Notebook: a two-helix minibinder against hypoxanthine-guanine phosphoribosyltransferase

The target was a gammaproteobacterial hypoxanthine-guanine phosphoribosyltransferase, an enzyme that recycles purine bases into nucleotides. The binder was a 66-residue helical minibinder. None of the binders described here was made or tested; the structures and the effects on binding are all computed.

Target sequence: MVAIPAEIQQVMREAECLFSESQVERAIDNIAADISETMAEKNPIVFSVMNGGMVLTGKLVTKLGFPLEISYLHATRFRHDNNTKSPDIEWRAHPQQNLKGRTILIVDDIYDEGATLGAIVDHCKAEGVGEIHIAVLVDKQHDRKARPDIIPDYIGLQCEDRFVFGYGMDYKGYWRNAPGIYAVKEG

Starting sequence: VDYDFSAAELRRLRRVFRRLARRFGLSDDDFRKVRRYMRELDRLAQREPNDAEEVVRLIEAFRELI

This is the structural model for those sequences.
């Protein structure tokens, strides 16, 4: 039997709750309403950015009362050997649909610095996508955005620049399932 | 202005700011300003009541950029 690391239990005991479950669920309802206003007639493919986007995607899609496809993608940063404008991207799970001419909705947990998100957007554009919409549960408030030109269409909550977990965001692989948004204690 | 903006109206306005900024091909510095204006719209949409005069000032500031 593999025990839960003591640090994982401690981080939750000490965490500050920034947004309660009810506040987050309300933010998700607002995102769903906004997406429905703009995308109901566009036959979109909803892509969950794994693993962080899994929770928001699951909570969101049953609130979208119109036809859509659901899929996922999983990409990680690759170490740069030649200083390109976008980081190299390694696909653990490729988009399985033909993107040419399609409308897509990319769903992720947080827009922090945005380098991986930027690379995903660039890849989808190179594949001939018609429209890209981006939904995130959290926009982290700081000036370190790697892609200033990338601004999500739908944002649930504006969050201060702290280490946060819950609703898909993890602490060392744990607490993506926390029912709220929590910040790691600062000393 | 004797007019309250609903949270939904402010979120729609944020999307208008985003769409127009992308259409006009703004500089990186101007995009940073638009991002700042959009963050403030999001904060105003989260508060009740919001400051309608601040919303109008954000609209005017955005119009000066495009």
């Amino acid at each position: 039997m593999v025990a839960i690391p003591a640090e994982i239990q401690q981080v939750m005991r000490e965490a500050e709750c920034l947004f309660s479950e009810s506040q987050v669920e309300r933010a998700i309802d607002n995102i769903a309403a906004d997406i429905s206003e703009t995308m109901a007639e566009k036959n979109p493919i909803v892509f969950s950015v794994m693993n962080g986007g899994m929770v928001l995607t699951g909570k969101l899609v049953t609130k979208l009362g119109f036809p859509l496809e659901i899929s996922y993608l999983h990409a990680t940063r690759f170490r740069h050997d030649n200083n390109t404008k976008s980081p190299d991207i390694e696909w653990r799970a490729h988009p399985q649909q033909n993107l040419k001419g399609r409308t897509i909705l990319i769903v992720d947990d947080i827009y922090d610095e945005g380098a991986t998100l930027g690379a995903i957007v660039d890849h989808c554009k190179a594949e001939g996508v018609g429209e890209i919409h981006i939904a995130v549960l959290v926009d982290k408030q700081h000036d370190r955005k790697a892609r200033p030109d990338i601004i999500p269409d739908y944002i649930g909550l504006q969050c201060e620049d702290r280490f946060v977990f819950g609703y898909g965001m993890d602490y060392k692989g744990y607490w993506r399932n926390a029912p709220g948004i929590y910040a790691v204690k600062e000393g | 202005v004797d007019y309250d903006f609903s949270a939904a109206e402010l979120r729609r306005l944020r999307r208008v700011f985003r769409r127009l900024a992308r259409r006009f091909g703004l500089s990186d510095d101007d995009f940073r300003k638009v991002r700042r204006y959009m963050r403030e719209l999001d904060r105003l949409a989260q508060r009740e009541p919001n400051d309608a005069e601040e919303v109008v000032r954000l609209i005017e500031a955005f119009r000066e950029l495009i």

The starting design laid its first two helices on the target. Helix 1 presented a row of arginines. R11, R12 and R15 faced an acidic target helix, with salt bridges from R11 to D34, from R12 to E37, and from R15 to both. Further along, R14 and R18 reached the target loop I151-I155, where R18 also paired with D153, while R22 sat near the target's K125, a like charge. On helix 2, F31 and M38 rested on the target's I151, R35 lay by K145 and P148, R39 paired with D143, and D42 hydrogen-bonded to Q158. This was the first parent, the design that each new one was built from and compared with.

The first design carried two helix 2 edits, R to A at position 35 and D to S at position 42. R35 had packed against the target's K145 and P148 and hydrogen-bonded to the backbone of I150; D42 had held Q158. Together the edits are predicted to impair binding severely, and the parent stayed. The model gave no dependable pose, so no new contacts can be read. Alanine is too short and nonpolar to replace arginine's reach and hydrogen bond, which may have contributed, but the two edits were not separated.

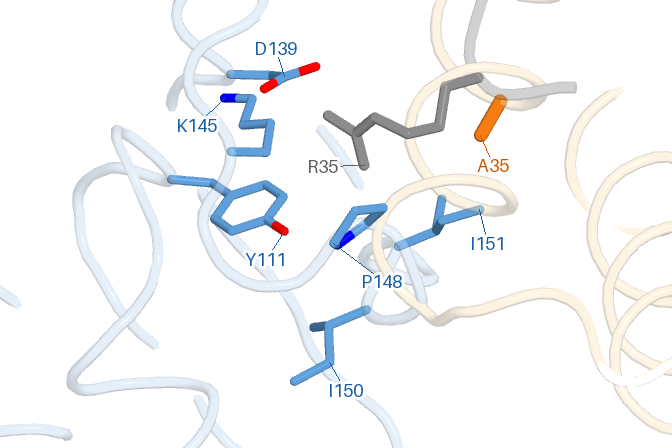
R35A laid onto the parent's pose, with the old side chain gray, the new one orange and the target's Y111, D139, K145, P148, I150 and I151 blue. Only one of the repeated predictions is pictured each time, with dashes for its possible hydrogen bonds; the description keeps to bonds found in a majority of the models.

The next design had one edit, R to F at position 12 on helix 1, where the arginine had formed a salt bridge with the target's E37. Predicted affinity decreased, and the edit was dropped. The pose was too uncertain to show what F12 touched. The likely reason is charge: phenylalanine is bulky but cannot pair with a glutamate.

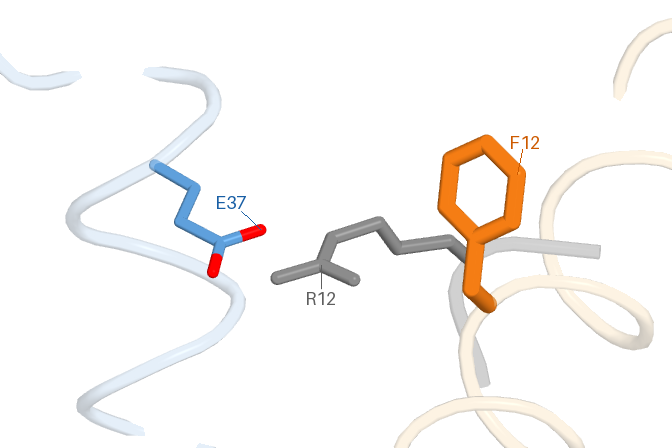
R12F beside the target's E37.

Then came R to H at position 15 on helix 1 and R to Y at position 39 on helix 2. R15 had bridged D34 and E37 and packed on T38 and Y154 of the target; R39 had paired with D143, bonded to the backbone of H142 and lain against Q158, though close to the like-charged K145. The modelled interaction got weaker, and the parent was kept. With no reliable pose, new contacts are unknown. Both edits gave up most or all of a positive charge near target acids, a plausible cause that cannot be assigned to either one.

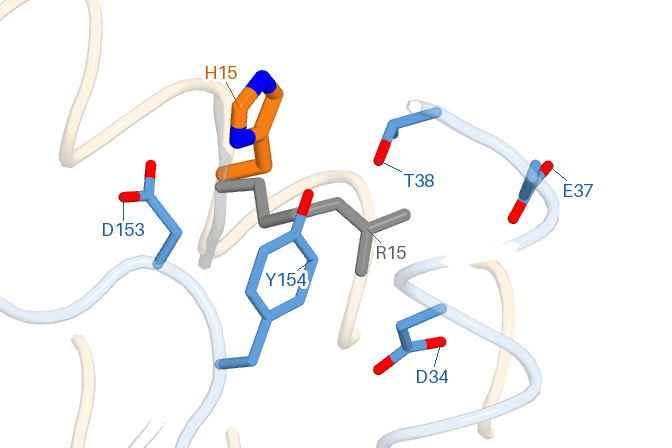
R15H near the target's D34, E37, T38, D153 and Y154.

Another pair followed: R to L at position 14 on helix 1, and F to H at position 31 on helix 2. R14 had hydrogen-bonded to the backbone of the target's P152 and D153 and packed on I155, while F31 had sat on I151. A large predicted loss resulted, and neither edit was carried forward. No trustworthy pose emerged. Leucine cannot make arginine's hydrogen bonds, and histidine is more polar than the phenylalanine that had covered an isoleucine; either change could have hurt.

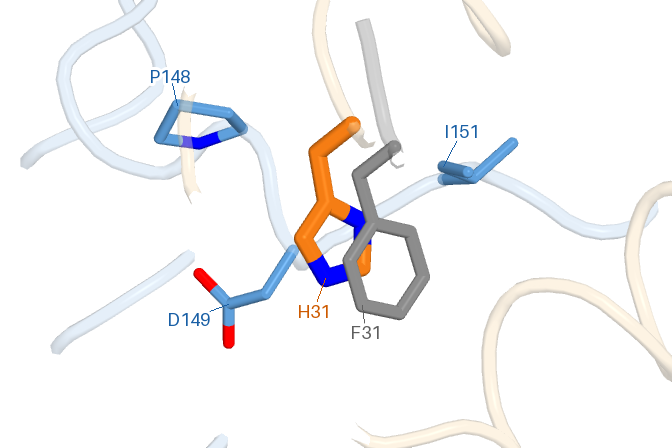
F31H near the target's P148, D149 and I151.

The next design combined R to L at position 18 on helix 1 with R to K at position 35 on helix 2. R18 had packed on I151 and D153 of the target, with a salt bridge to D153 and a hydrogen bond to the backbone of I151. R35 had its contacts with K145, P148 and the I150 backbone. The pair is predicted to improve binding, and both edits entered the parent. L18 still packed on I151 and D153, and K35 bonded to the backbone of P148 and packed on I151. The binder's R22 left K125 and took up both the D153 salt bridge and the I151 backbone bond. R14 lost its bond to D153, and M38 its contact with I151. A nonpolar leucine suits I151, and R22 may have made up for the lost charge, but the gain belongs to the pair.

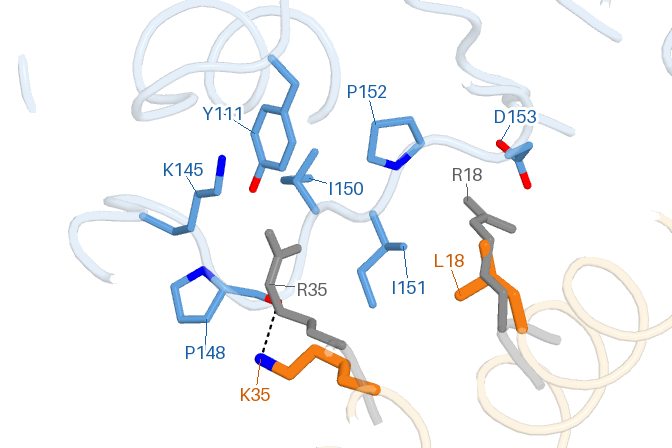
R35K and R18L with the target's Y111, K145, P148, I150, I151, P152 and D153.

On this new parent, R to F at position 11 was joined by R to V at position 14, both on helix 1. R11 had packed on the target's N30 and D34 and bridged D34; R14 had bonded to the backbone of P152. Binding is predicted to be much weaker, so the parent was unchanged. The pose was not dependable. Both replacements are nonpolar and uncharged, so neither could restore the polar contacts.

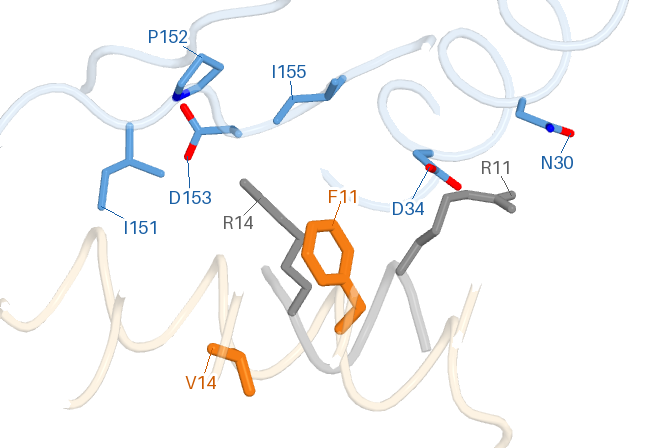
R11F and R14V laid onto the parent's pose, with the target's N30, D34, I151, P152, D153 and I155.

Next, R to H at position 12 on helix 1 was paired with D to Y at position 42 on helix 2. R12 had its salt bridge with the target's E37, and D42 its hydrogen bond with Q158. Predicted affinity was essentially unchanged, and the parent was retained. The binder now sat differently: H12 had no lasting contact, while Y42 packed on I31, Y154 and I155 and hydrogen-bonded to D34. Tyrosine's aromatic, polar side chain may have offset the lost salt bridge, though the shifted pose blurs the comparison.

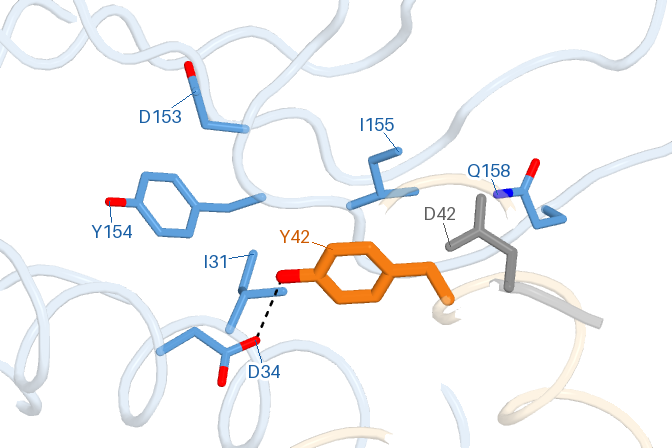
D42Y with the target's I31, D34, D153, Y154, I155 and Q158.

Two helix 1 neighbors changed in the following design, R to M at position 14 and R to K at position 15. R14 had bonded to the P152 backbone, and R15 had packed on the target's D34 and Y154 while bridging D34 and E37. The modelled interaction got far weaker, and the edits were left behind. No firm pose was available. Lysine keeps the positive charge, so charge alone does not explain the drop; methionine's lack of a hydrogen-bonding group may matter more, but the pair was not split.

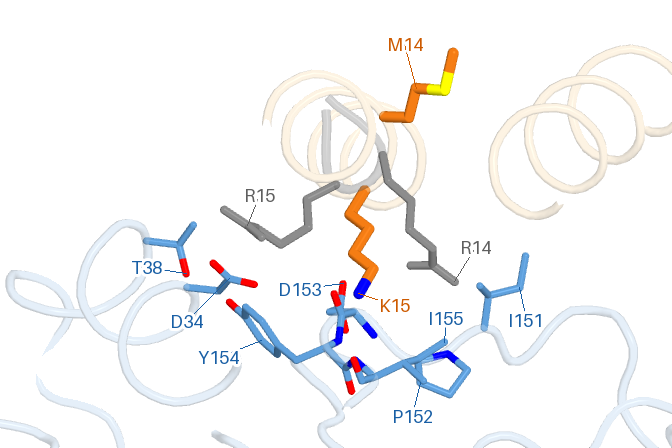
R15K and R14M laid onto the parent's pose, with the target's D34, T38, I151, P152, D153, Y154 and I155.

R to F at position 11 was then modelled by itself. The arginine's contacts were again N30 and the salt bridge with D34. This single edit is predicted to impair binding heavily, and R11 stayed in the parent. F11's contacts could not be placed with confidence. Here the loss does belong to position 11, and the missing positive charge opposite D34 is the simplest explanation.

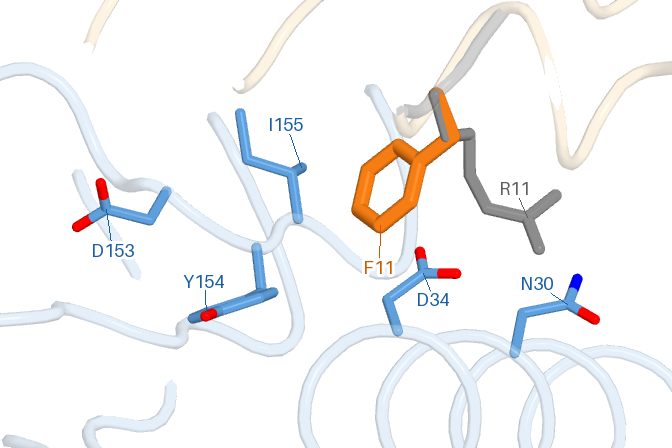
R11F laid onto the parent's pose, with the target's N30, D34, D153, Y154 and I155.

The next design had R to M at position 11 and R to W at position 19, both on helix 1. R11 held N30 and D34 as before; R19 had no lasting contact with the target. A steep predicted loss followed, and the parent stood. The pose was again unreliable. Methionine is long and flexible but uncharged, which fits a need for charge at position 11; any part played by W19 is unknown.

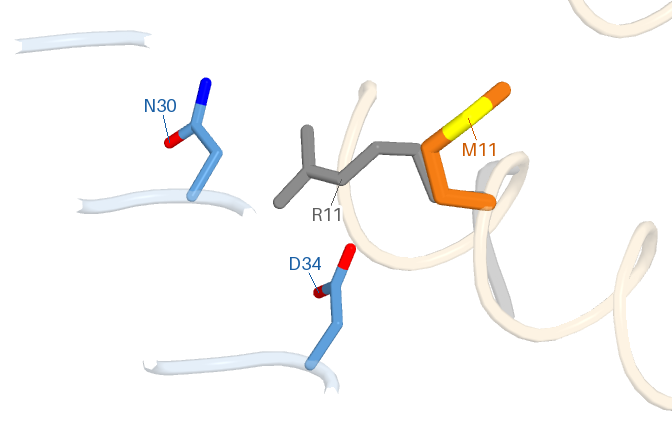
R11M laid onto the parent's pose, with the target's N30 and D34.

R to H at position 11 was tried alone, again replacing the arginine that touched N30 and bridged D34. Predicted affinity decreased sharply, leaving the parent as it was. No dependable contacts could be read for H11. Histidine is shorter than arginine and largely uncharged at neutral pH, so it is probably a poor partner for D34.

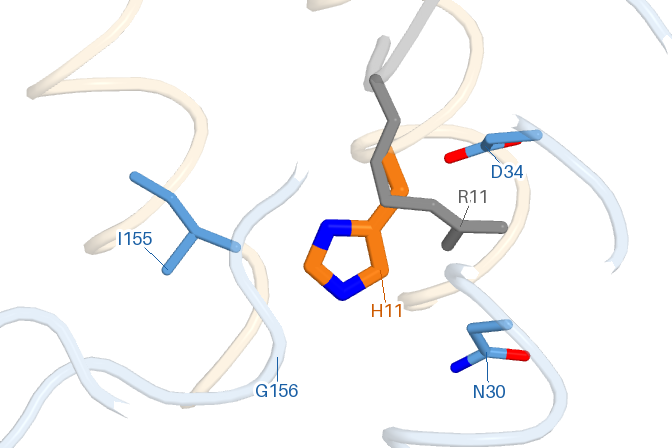
R11H near the target's N30, D34, I155 and G156.

Attention moved along helix 1 to L to I at position 18 and R to E at position 19. L18 had packed on the target's I151 and D153, while R19 had touched nothing steadily. Together they gave a large predicted loss, and the parent was kept. I18 still packed on I151 but no longer on D153, E19 made no steady contact, and the binder's M38 regained I151. These small shifts do not explain so large a drop.

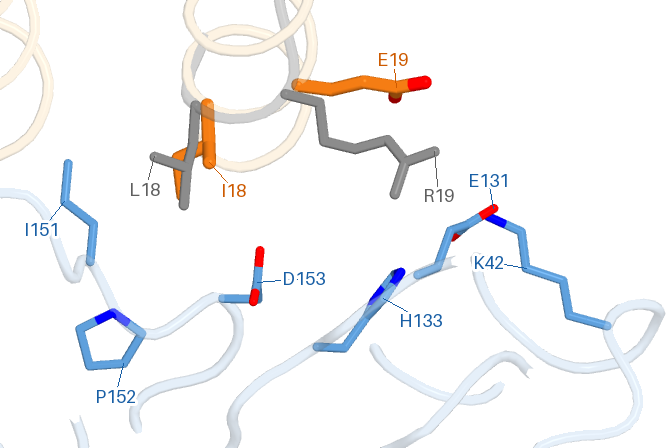
L18I and R19E with the target's K42, E131, H133, I151, P152 and D153.

R to V at position 12 and R to K at position 22 came next, both on helix 1. R12 had bridged E37, and R22 had bridged D153 and bonded to the backbone of I151. The design is predicted to bind far more weakly, so both arginines remained. The pose was not trustworthy. Valine removes the charge facing E37, whereas lysine keeps its own, making V12 the easier suspect, though not a proven one.

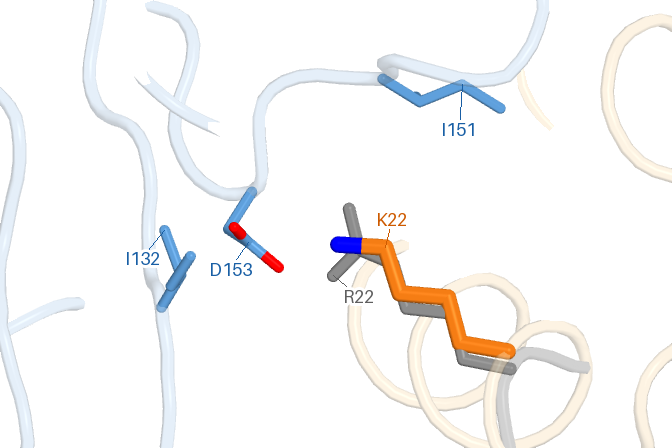
R22K near the target's I132, I151 and D153.

One edit then fell outside the contact surface: P to D at position 49, in the loop after helix 2, where the proline had touched nothing on the target. It is predicted to improve binding, and D49 joined the parent. The aspartate made no steady contact either, but the binder's Q46 now packed on the target's Q158 and bonded to its backbone. Any benefit is therefore probably indirect, and the contacts do not show how it arose.

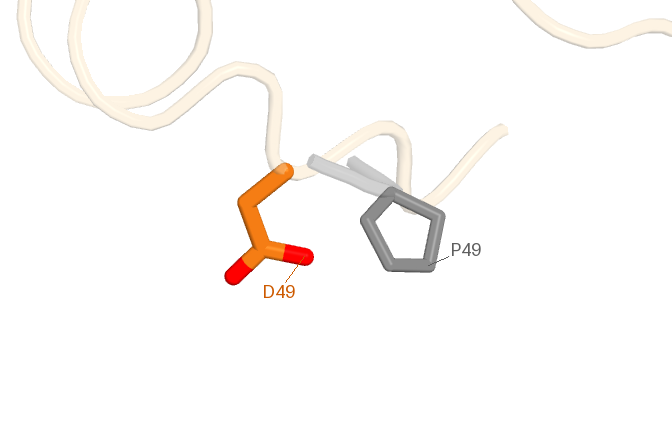
P49D, with the old binder laid onto the new pose and no target residue close enough to be drawn.

Near the start of helix 1, A to I at position 7 and A to Q at position 8 were combined. Neither alanine had met the target steadily. The modelled interaction got stronger, and both edits were carried forward. I7 only grazed N30, and Q8 formed no lasting contact. Elsewhere on the binder, R11 gained a hydrogen bond to the backbone of I155, and R14 packed on I155 again. The larger side chains may have helped indirectly, but their shares cannot be separated.

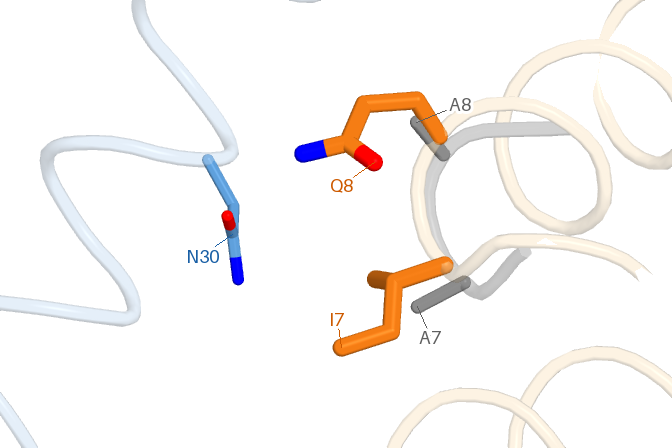
A7I and A8Q near the target's N30.

The next design put R to K at position 15 on helix 1 together with Q to E at position 46 on helix 2. R15 had bridged D34 and E37 and packed on D34, T38 and Y154; Q46 had packed on L157 and Q158 and bonded to the Q158 backbone. Binding is predicted to suffer badly, and the parent was unchanged. No clear pose resulted. Lysine again kept the charge, and glutamate added a negative one; the model does not show which mattered.

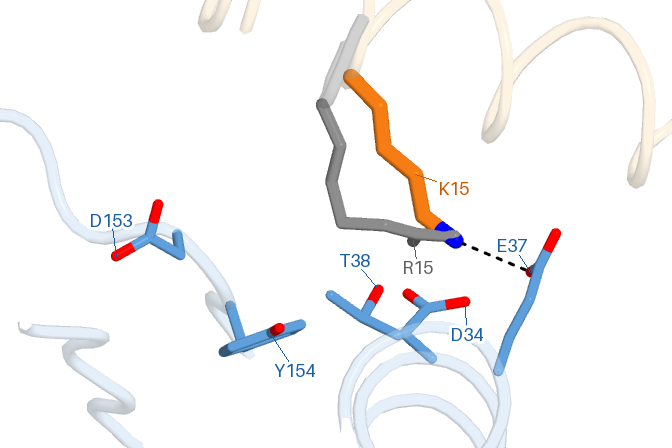
R15K with the target's D34, E37, T38, D153 and Y154.

Two adjacent helix 1 edits followed, R to L at position 11 and R to S at position 12. R11 had held N30, D34 and the I155 backbone, and R12 had bridged E37. The result was a severe predicted loss, and the parent kept both arginines. Contacts could not be assigned with confidence. Both edits removed positive charge opposite target acids, the probable reason.

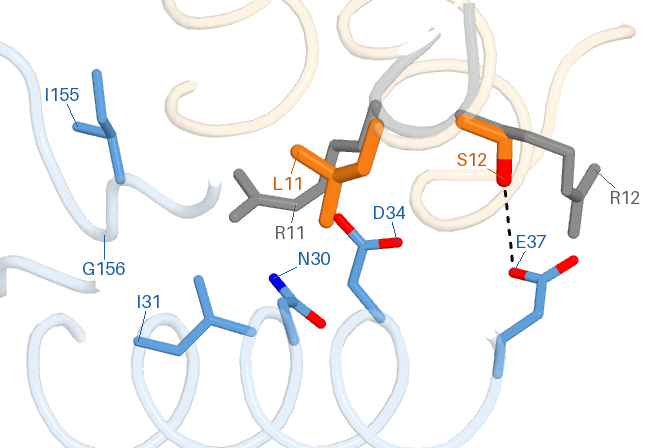
R11L and R12S with the target's N30, I31, D34, E37, I155 and G156.

On helix 2, R to N at position 39 was paired with R to A at position 43. By this stage neither arginine had a steady contact with the target. Predicted affinity increased, and both edits were taken into the parent. N39 and A43 each made a hydrogen bond to Q158 through their own backbones, and D42 packed on I155 while losing its hydrogen bond to Q158; R14 let go of I155. Smaller side chains may have allowed a closer approach here, but the pair was tested only together.

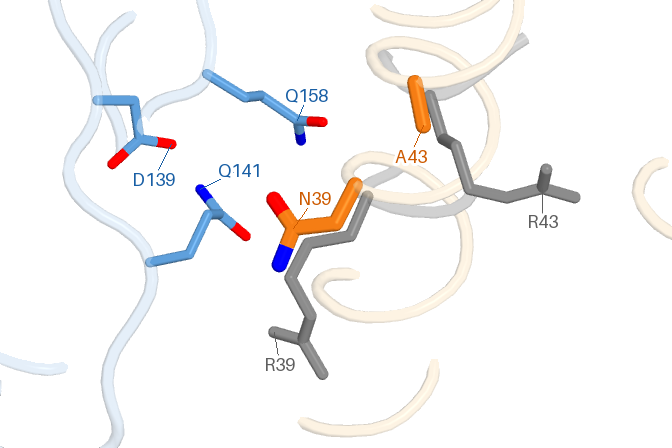
R39N and R43A near the target's D139, Q141 and Q158.

That design was the overall best, with a large predicted gain over the start and a confident modelled interface. It carried A7I, A8Q, R18L, R35K, R39N, R43A and P49D.

Final sequence: VDYDFSIQELRRLRRVFLRLARRFGLSDDDFRKVKRYMNELDALAQREDNDAEEVVRLIEAFRELI

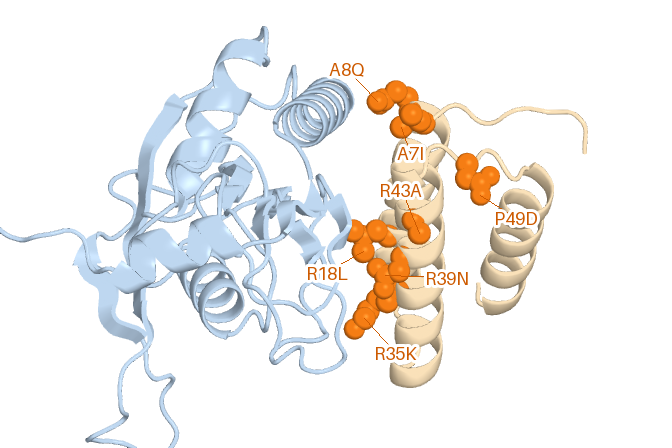
The whole final complex, target pale blue and binder pale orange, with the side chains that differ from the start as orange spheres.

For this target, the predictions favor a helix 1 that keeps its arginines where the target is acidic. The clearest case is position 11, opposite D34: phenylalanine and histidine each failed alone, and methionine and leucine failed in pairs. Position 12, facing E37, also favors arginine. Phenylalanine alone was worse, although histidine broke even alongside Y42. At position 15, histidine and even lysine appeared only in losing pairs, so arginine is the safer choice but not a proven need. The same caution applies to R14, by the P152 backbone, where leucine, valine and methionine all came with other edits, and to R22, by D153.

Around I151, the predictions favor a nonpolar residue at position 18, where leucine did well, and an aromatic one at position 31. Lysine served at position 35, and alanine was in a losing pair. Near Q158, small residues at positions 39 and 43 went with a gain, as did Q46 once it reached that residue. Position 42 tolerated tyrosine in one pairing, but serine came with a loss. D49 helped without touching the target, so positions off the interface deserve attention too. Above all, the predictions advise against trading the arginines that face D34 and E37 for uncharged side chains, and against reading a paired result as a verdict on either edit.